# Side-chain replacements in a minibinder against RuvA

The target is the Holliday junction branch migration complex subunit RuvA from Mycoplasma pneumoniae.

Target sequence: MIASIFGKITFVGKRKIIVEANCISYWFNVKENHSFEKNLEKPRQVFCQIIKRMVTNQILEEGFAFNTLEEKEWFSKFIELNGIGSKTALNLLNNNLEEMRDYIKNSNYHALTKLTGSNSKVARALLALELYDRDDGGKRIKPNTAMANDYDEMFDTLKSLGYKPQDIQNALSKIEIKPNFDVSEVIAEVIKLMSFQNNEVTNKTA

Starting binder sequence: MKFYILTEDEFIKFIKKLDESGEPVFLRKAIKNEDGTYLVRVNPNLDEDEDISYEDIIKLVKEQ

The two are predicted to dock like this:
Amino acid sequence: MIASIFGKITFVGKRKIIVEANCISYWFNVKENHSFEKNLEKPRQVFCQIIKRMVTNQILEEGFAFNTLEEKEWFSKFIELNGIGSKTALNLLNNNLEEMRDYIKNSNYHALTKLTGSNSKVARALLALELYDRDDGGKRIKPNTAMANDYDEMFDTLKSLGYKPQDIQNALSKIEIKPNFDVSEVIAEVIKLMSFQNNEVTNKTA
Amino acid sequence: MKFYILTEDEFIKFIKKLDESGEPVFLRKAIKNEDGTYLVRVNPNLDEDEDISYEDIIKLVKEQ
């Protein structure tokens, strides 16, 4: 895989740039809030990623360029996840990446659903993402794919029963979830918690 | 497969139109000739898979 290209940035658009090297102009897809600048005189290193796709019995390529190596590394990890295509991966780069890292590290599914370019499906995929903890000497952060699936099931069930997402999240924050929890048991505890809260009032007449 | 020769002005207008699409596009190459024109290859199979008619865009920019 090509890690970078050394060339002149001859065009800067909202979603595309052109890099000219050795009389060949390549156009790359970029995230919308990129910081590339046109410079017809001075070539520079441009971090890039080439993705091969099989379409209609031929192999075609998509090219992507990034302002930083960190953005390239995030993008490369996003596209390896099931359910995240190149457009979604570019959109995710528009978020604050340190905030995203914290959300994934803490398994904060709801925060992940609120990110630019995200939804429940994307957030679930992001929980499966392999990261390295900068504060812990670069140790691998274990993906939490099983928890992501269980959270999605719990939220869908409780929402289908008429509970508001905010109330569901509040209730879940009050329940200690065991490593081997049963989704049905947790749902029952959430319902019990919300019902018990309503039944604490002074109305005990028979 | 078709080849088009675009002036520098036409090539810039062509790329600007692609930039407006909002969708990622396949990696394409243009060869810059000694006279400053650009040789652009158009593949109808790529256009169909990207839902973008490169020939229509080239025709549009050449009308200007």

All structures and outcomes here are computed predictions, assessed at the interface, and none is a measurement.

## Trial 1: L27P

Replacing the binder's loop residue L27 with proline sends computed binding down. The leucine lies against target E61, E62 and G63, and its backbone hydrogen-bonds to that of E61. With proline, the binder cannot be placed reliably. Proline lacks an amide hydrogen and restricts the backbone, so it probably disrupts this pairing. The starting design remains the running best.

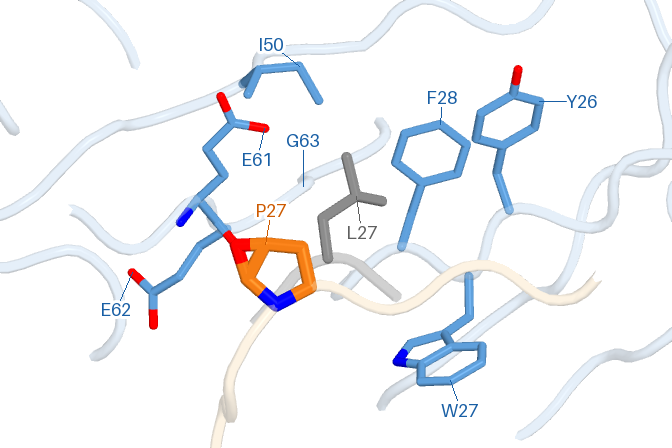
L27P near target W27, I50, E61, E62 and G63, with the old side chain gray, the new one orange and target residues blue. In every panel, a dashed line is a polar contact in that particular model; only those that persist from model to model count as bonds in the text.

## Trial 2: R28F

With R28F, in the same binder loop, computed binding goes down. Arginine rests against target W27, whereas the phenylalanine variant yields no trustworthy complex. An aromatic ring might seem a natural partner for tryptophan, but it is broader and stiffer than arginine and may not fit here.

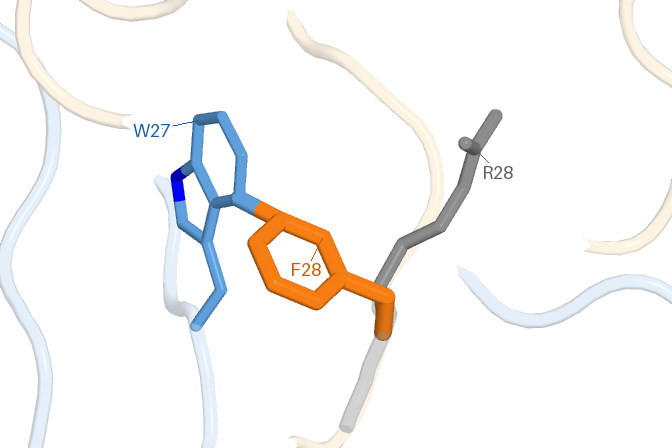
R28F beside target W27.

## Trial 3: F11Y

The replacement F11Y, in the binder's first helix, makes computed binding go up. Phenylalanine contacts target I18 and W27. Tyrosine keeps these contacts, reaches target S25, and hydrogen-bonds to both S25 and W27. The likely benefit is that its hydroxyl finds polar partners while its ring still covers the hydrophobic surface.

Elsewhere, binder V25 gains contact with target W27, binder R28 pairs with the backbone of that tryptophan, and binder Y38 hydrogen-bonds to target E20, although some packing against target K87 and V55 is lost. F11Y is carried forward in the new running best.

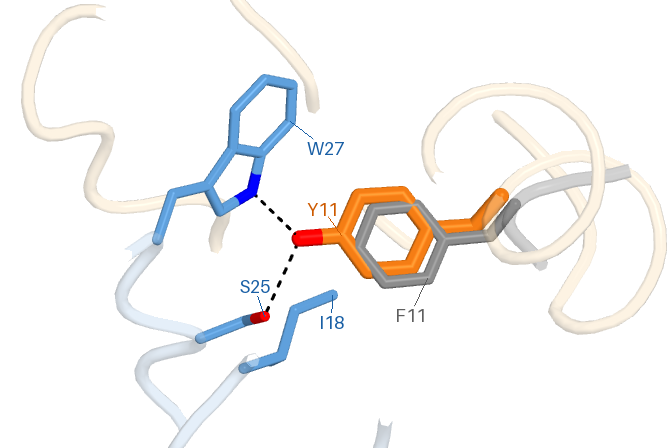
F11Y with target I18, S25 and W27.

## Trial 4: Y38T and L46F

Combining Y38T in the binder's third strand with L46F in a loop drives computed binding far down. In the running best, Y38 touches target E20 and S25 and hydrogen-bonds to E20, while L46 sits against target V55, Q58 and L60. The variant has no dependable placement. Threonine may be too short or phenylalanine too bulky, but this trial cannot separate their effects. Both are dropped.

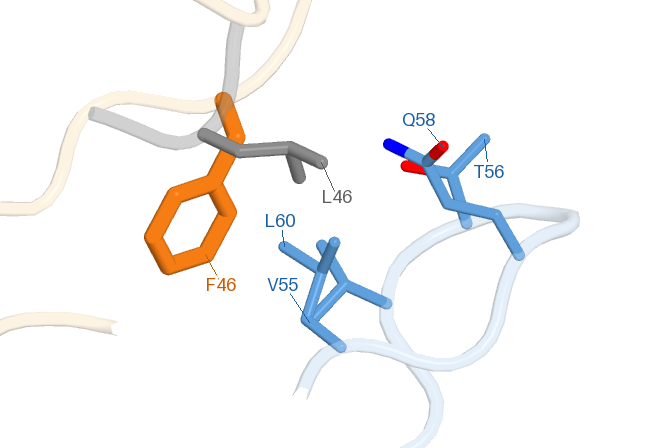
L46F with target V55, T56, Q58 and L60.

## Trial 5: V25R

Computed binding goes down when the binder's loop residue V25 becomes arginine. Valine nestles against target K16 and W27. Arginine loses both contacts and keeps only the backbone hydrogen bond to target N29. Among other shifts, binder Y11 stops packing against target W27. A long, positive side chain seems poorly suited to a spot bordered by a lysine.

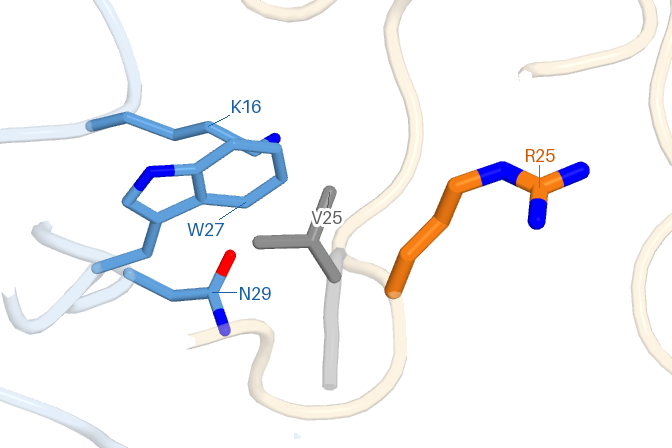
V25R with target K16, W27 and N29.

## Trial 6: V25I and L27D

Together, the binder loop replacements V25I and L27D leave computed binding about level. Isoleucine preserves valine's contacts with target K16, W27 and N29. Aspartate gives up leucine's packing against target I50 and E61 but retains the backbone hydrogen bond to E61.

Set beside L27P, this suggests that the backbone matters more than the side chain at binder position 27, although a gain from one replacement could mask a loss from the other. Neither is kept.

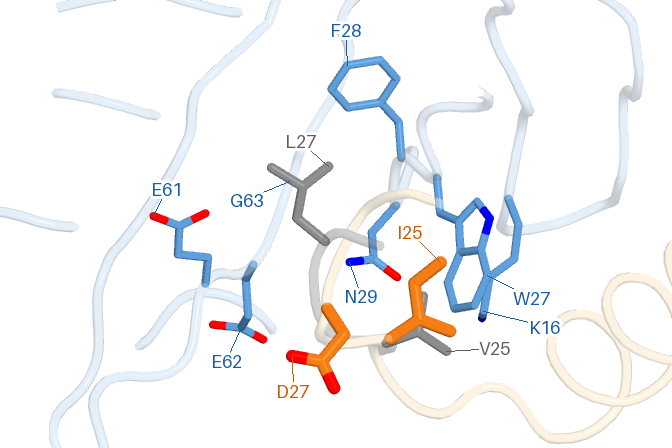
V25I and L27D with target K16, W27, N29, E61 and their neighbours.

## Trial 7: K16Y

Placing tyrosine at K16, in the binder's first helix, brings computed binding down sharply. The lysine lies against target F11, presumably through its hydrocarbon stem. The variant's position is too uncertain for its contacts to be interpreted, so a poor fit of the bulky ring is only a possible explanation.

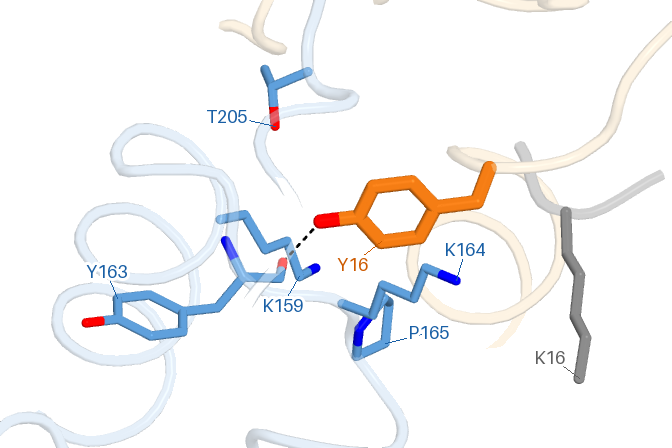
K16Y, with the old binder laid onto the new pose, near target K159, Y163, K164, P165 and T205.

## Trial 8: V25S

The binder loop replacement V25S takes computed binding down. Serine keeps the backbone hydrogen bond to target N29 and adds a hydrogen bond to target K16, but loses valine's packing against target K16 and W27. Since arginine also falls short, while isoleucine is tolerated alongside L27D, this position appears to prefer a branched hydrophobic side chain. A new hydrogen bond need not repay lost packing, partly because water competes for polar groups.

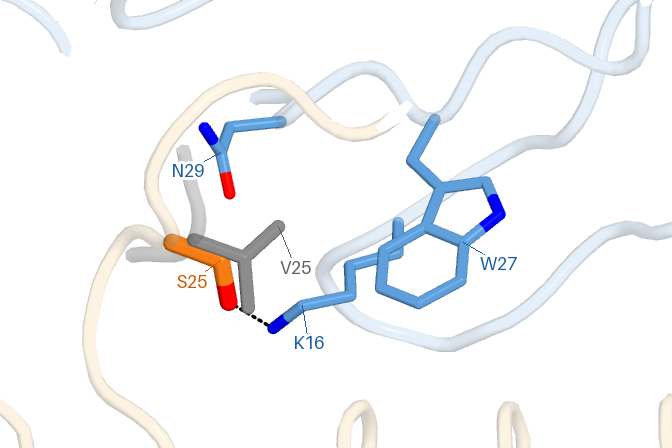
V25S with target K16, W27 and N29.

## Trial 9: K13R and V61L

With K13R in the binder's first helix and V61L in its second, computed binding goes up slightly. Neither position touches the target consistently, before or after, so the contacts do not explain the gain, and neither replacement can be credited alone. Both join F11Y in the running best.

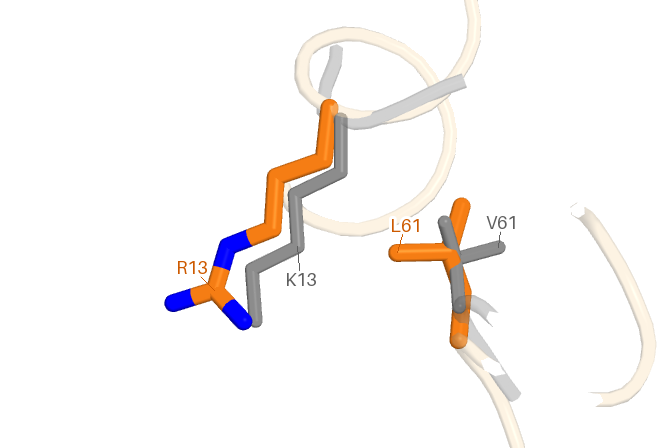
K13R and V61L, with no target residue close enough to be drawn.

## Trial 10: K16R

Exchanging the binder's helical K16 for arginine makes computed binding go down. Both side chains are positive, and both touch target F11. The differences lie elsewhere: binder D19, V25 and K29 lose packing against target K16, W27 and I24, respectively, while binder F26 and K32 gain contacts. Even a conservative replacement may shift how the rest of the binder sits.

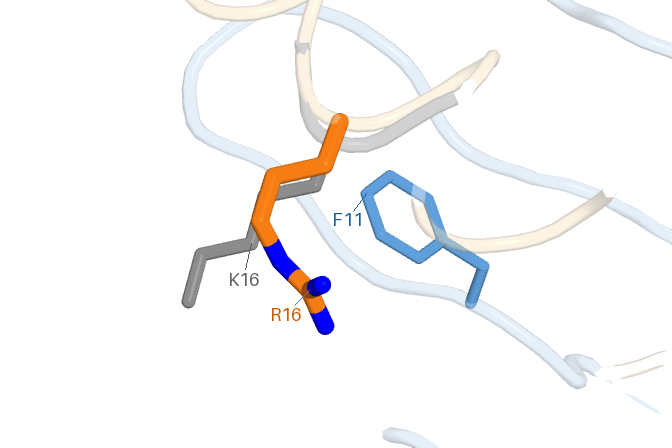
K16R beside target F11.

## Trial 11: I15A

Computed binding holds roughly steady with I15A, in the binder's first helix. Isoleucine touches target F11, I18 and W27, and alanine still reaches F11 and W27. Farther away, binder F26 gains contacts with target R53 and V55, while binder E23 loses its salt bridge to target K87. Gains may offset losses, or isoleucine's full bulk may be unnecessary. The running best keeps I15.

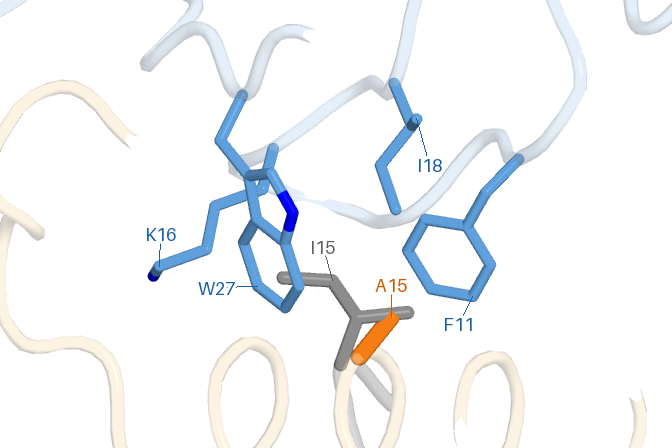
I15A with target F11, K16, I18 and W27.

## Trial 12: K16R and R28Q

Pairing K16R in the binder's first helix with R28Q in its loop leaves computed binding essentially unchanged. Binder R16 touches target F11 as lysine does, and Q28 retains both the packing and the backbone hydrogen bond with target W27. New contacts appear elsewhere with target W27, V55 and Q58. Because K16R alone lowers computed binding in the same running best, glutamine appears to compensate for it. The pair is not carried forward.

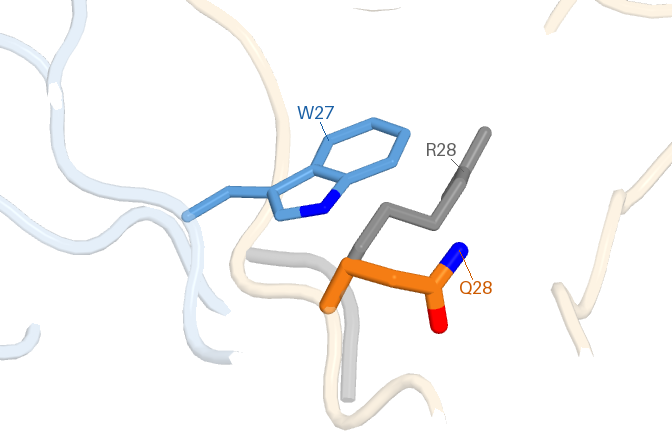
R28Q beside target W27.

## Trial 13: L46I

When the binder's loop residue L46 becomes isoleucine, computed binding goes down. Leucine reaches target V55 and L60, but isoleucine makes no lasting target contact. Binder L27 also loses its contact with target I50 and its backbone hydrogen bond to target E61. The two side chains are isomers, so shape is the likely cause: isoleucine branches closer to the backbone and may fit this hydrophobic patch less well.

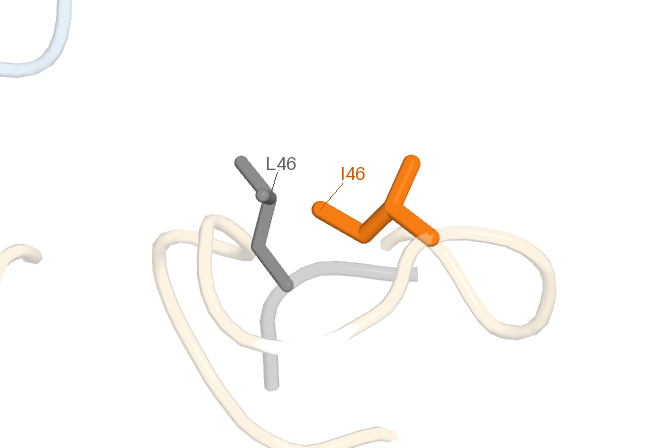
L46I, with the old binder laid onto the new pose and no target residue close enough to be drawn.

## Trial 14: R28L

The binder loop replacement R28L makes little difference to computed binding. Like arginine, leucine leans on target W27 and pairs with its backbone, while contacts elsewhere show both gains and losses. The positive charge therefore seems dispensable, but a purely hydrophobic side chain brings no evident benefit. The running best stands.

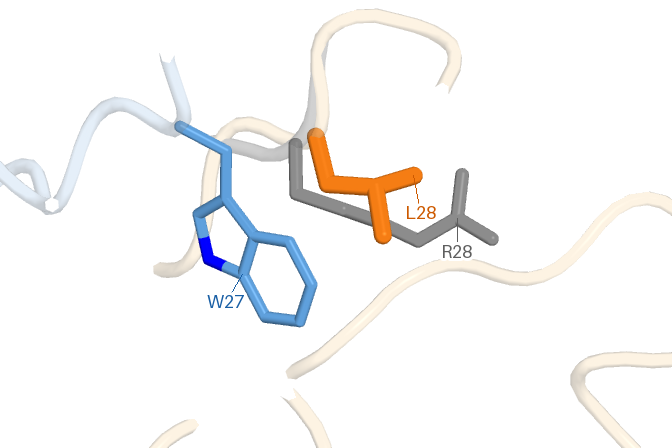
R28L beside target W27.

## Trial 15: R28Q

With R28Q alone in the binder loop, computed binding goes up by a large margin. Glutamine makes the same kinds of contact with target W27 as arginine does. Binder I15 gains contact with target K16, while some packing against target E20, I24 and E62 disappears. These changes do not account for so large a gain.

One inference is that the site suits a flexible, neutral, polar side chain. That would fit leucine merely matching arginine, phenylalanine falling short in the starting design, and glutamine offsetting K16R. R28Q enters the running best.

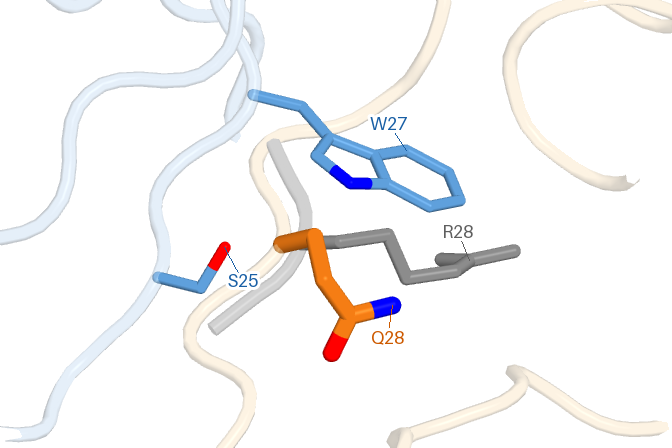
R28Q with target S25 and W27.

## Trial 16: D47N

Replacing the binder's loop residue D47 with asparagine sends computed binding far down. Neither residue has a persistent target contact. Elsewhere, binder V25 loses contact with target W27, and new contacts form with target K16, I24 and E62. The same loss accompanies R28L without harm, so the contacts leave this drop unexplained. Aspartate's charge may help shape the loop or favor approach to the target. D47 is retained.

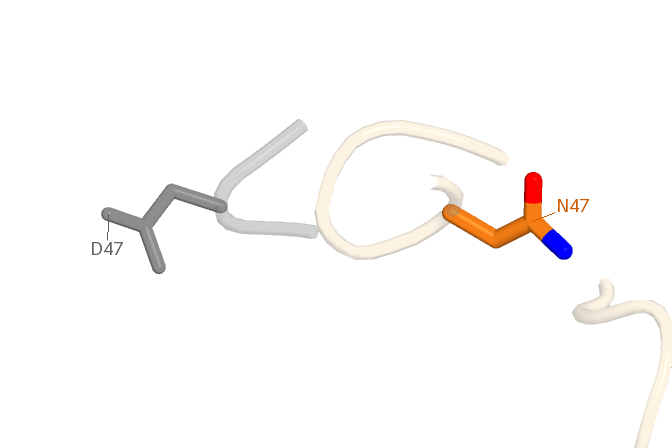
D47N, with the old binder laid onto the new pose and no target residue close enough to be drawn.

## The final design: F11Y, K13R, R28Q and V61L

The overall best is the design from trial 15. Its computed binding is far above that of the start, and its interface is predicted with moderate confidence.

Final binder sequence: MKFYILTEDEYIRFIKKLDESGEPVFLQKAIKNEDGTYLVRVNPNLDEDEDISYEDIIKLLKEQ

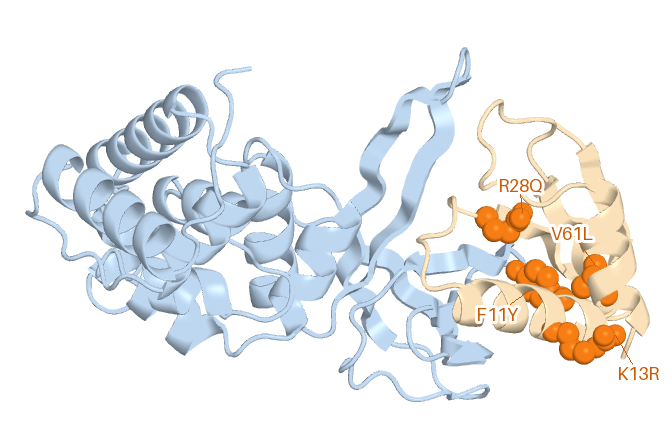
The whole final complex, with the target pale blue, the binder pale orange and the side chains that differ from the start shown as orange spheres.

## What this target wants from a binder

The predictions favor a binder that surrounds target W27 and covers the nearby target F11 and I18. The clearest gains come from tyrosine at binder position 11, which combines packing with hydrogen bonding, and from neutral, polar glutamine at position 28. Binder position 25 favors a branched hydrophobic residue, position 16 favors lysine against target F11, and position 46 favors leucine against target V55 and L60. Binder position 15 tolerates alanine.

Backbone hydrogen bonds also carry the modelled interface. Binder L27, Q28, A30 and K32 pair with target E61, W27, S25 and C23, respectively. Binder D19 hydrogen-bonds to the backbone of target K14 through K16, and binder E23 and K32 form salt bridges with target K87 and E20, though no trial tests these side chains.

In the binder, the predictions disfavor proline at 27, phenylalanine at 28, arginine or serine at 25, tyrosine or arginine at 16, isoleucine at 46, and Y38T combined with L46F. They also favor keeping D47, which shows that a residue with no steady target contact is not necessarily free to change.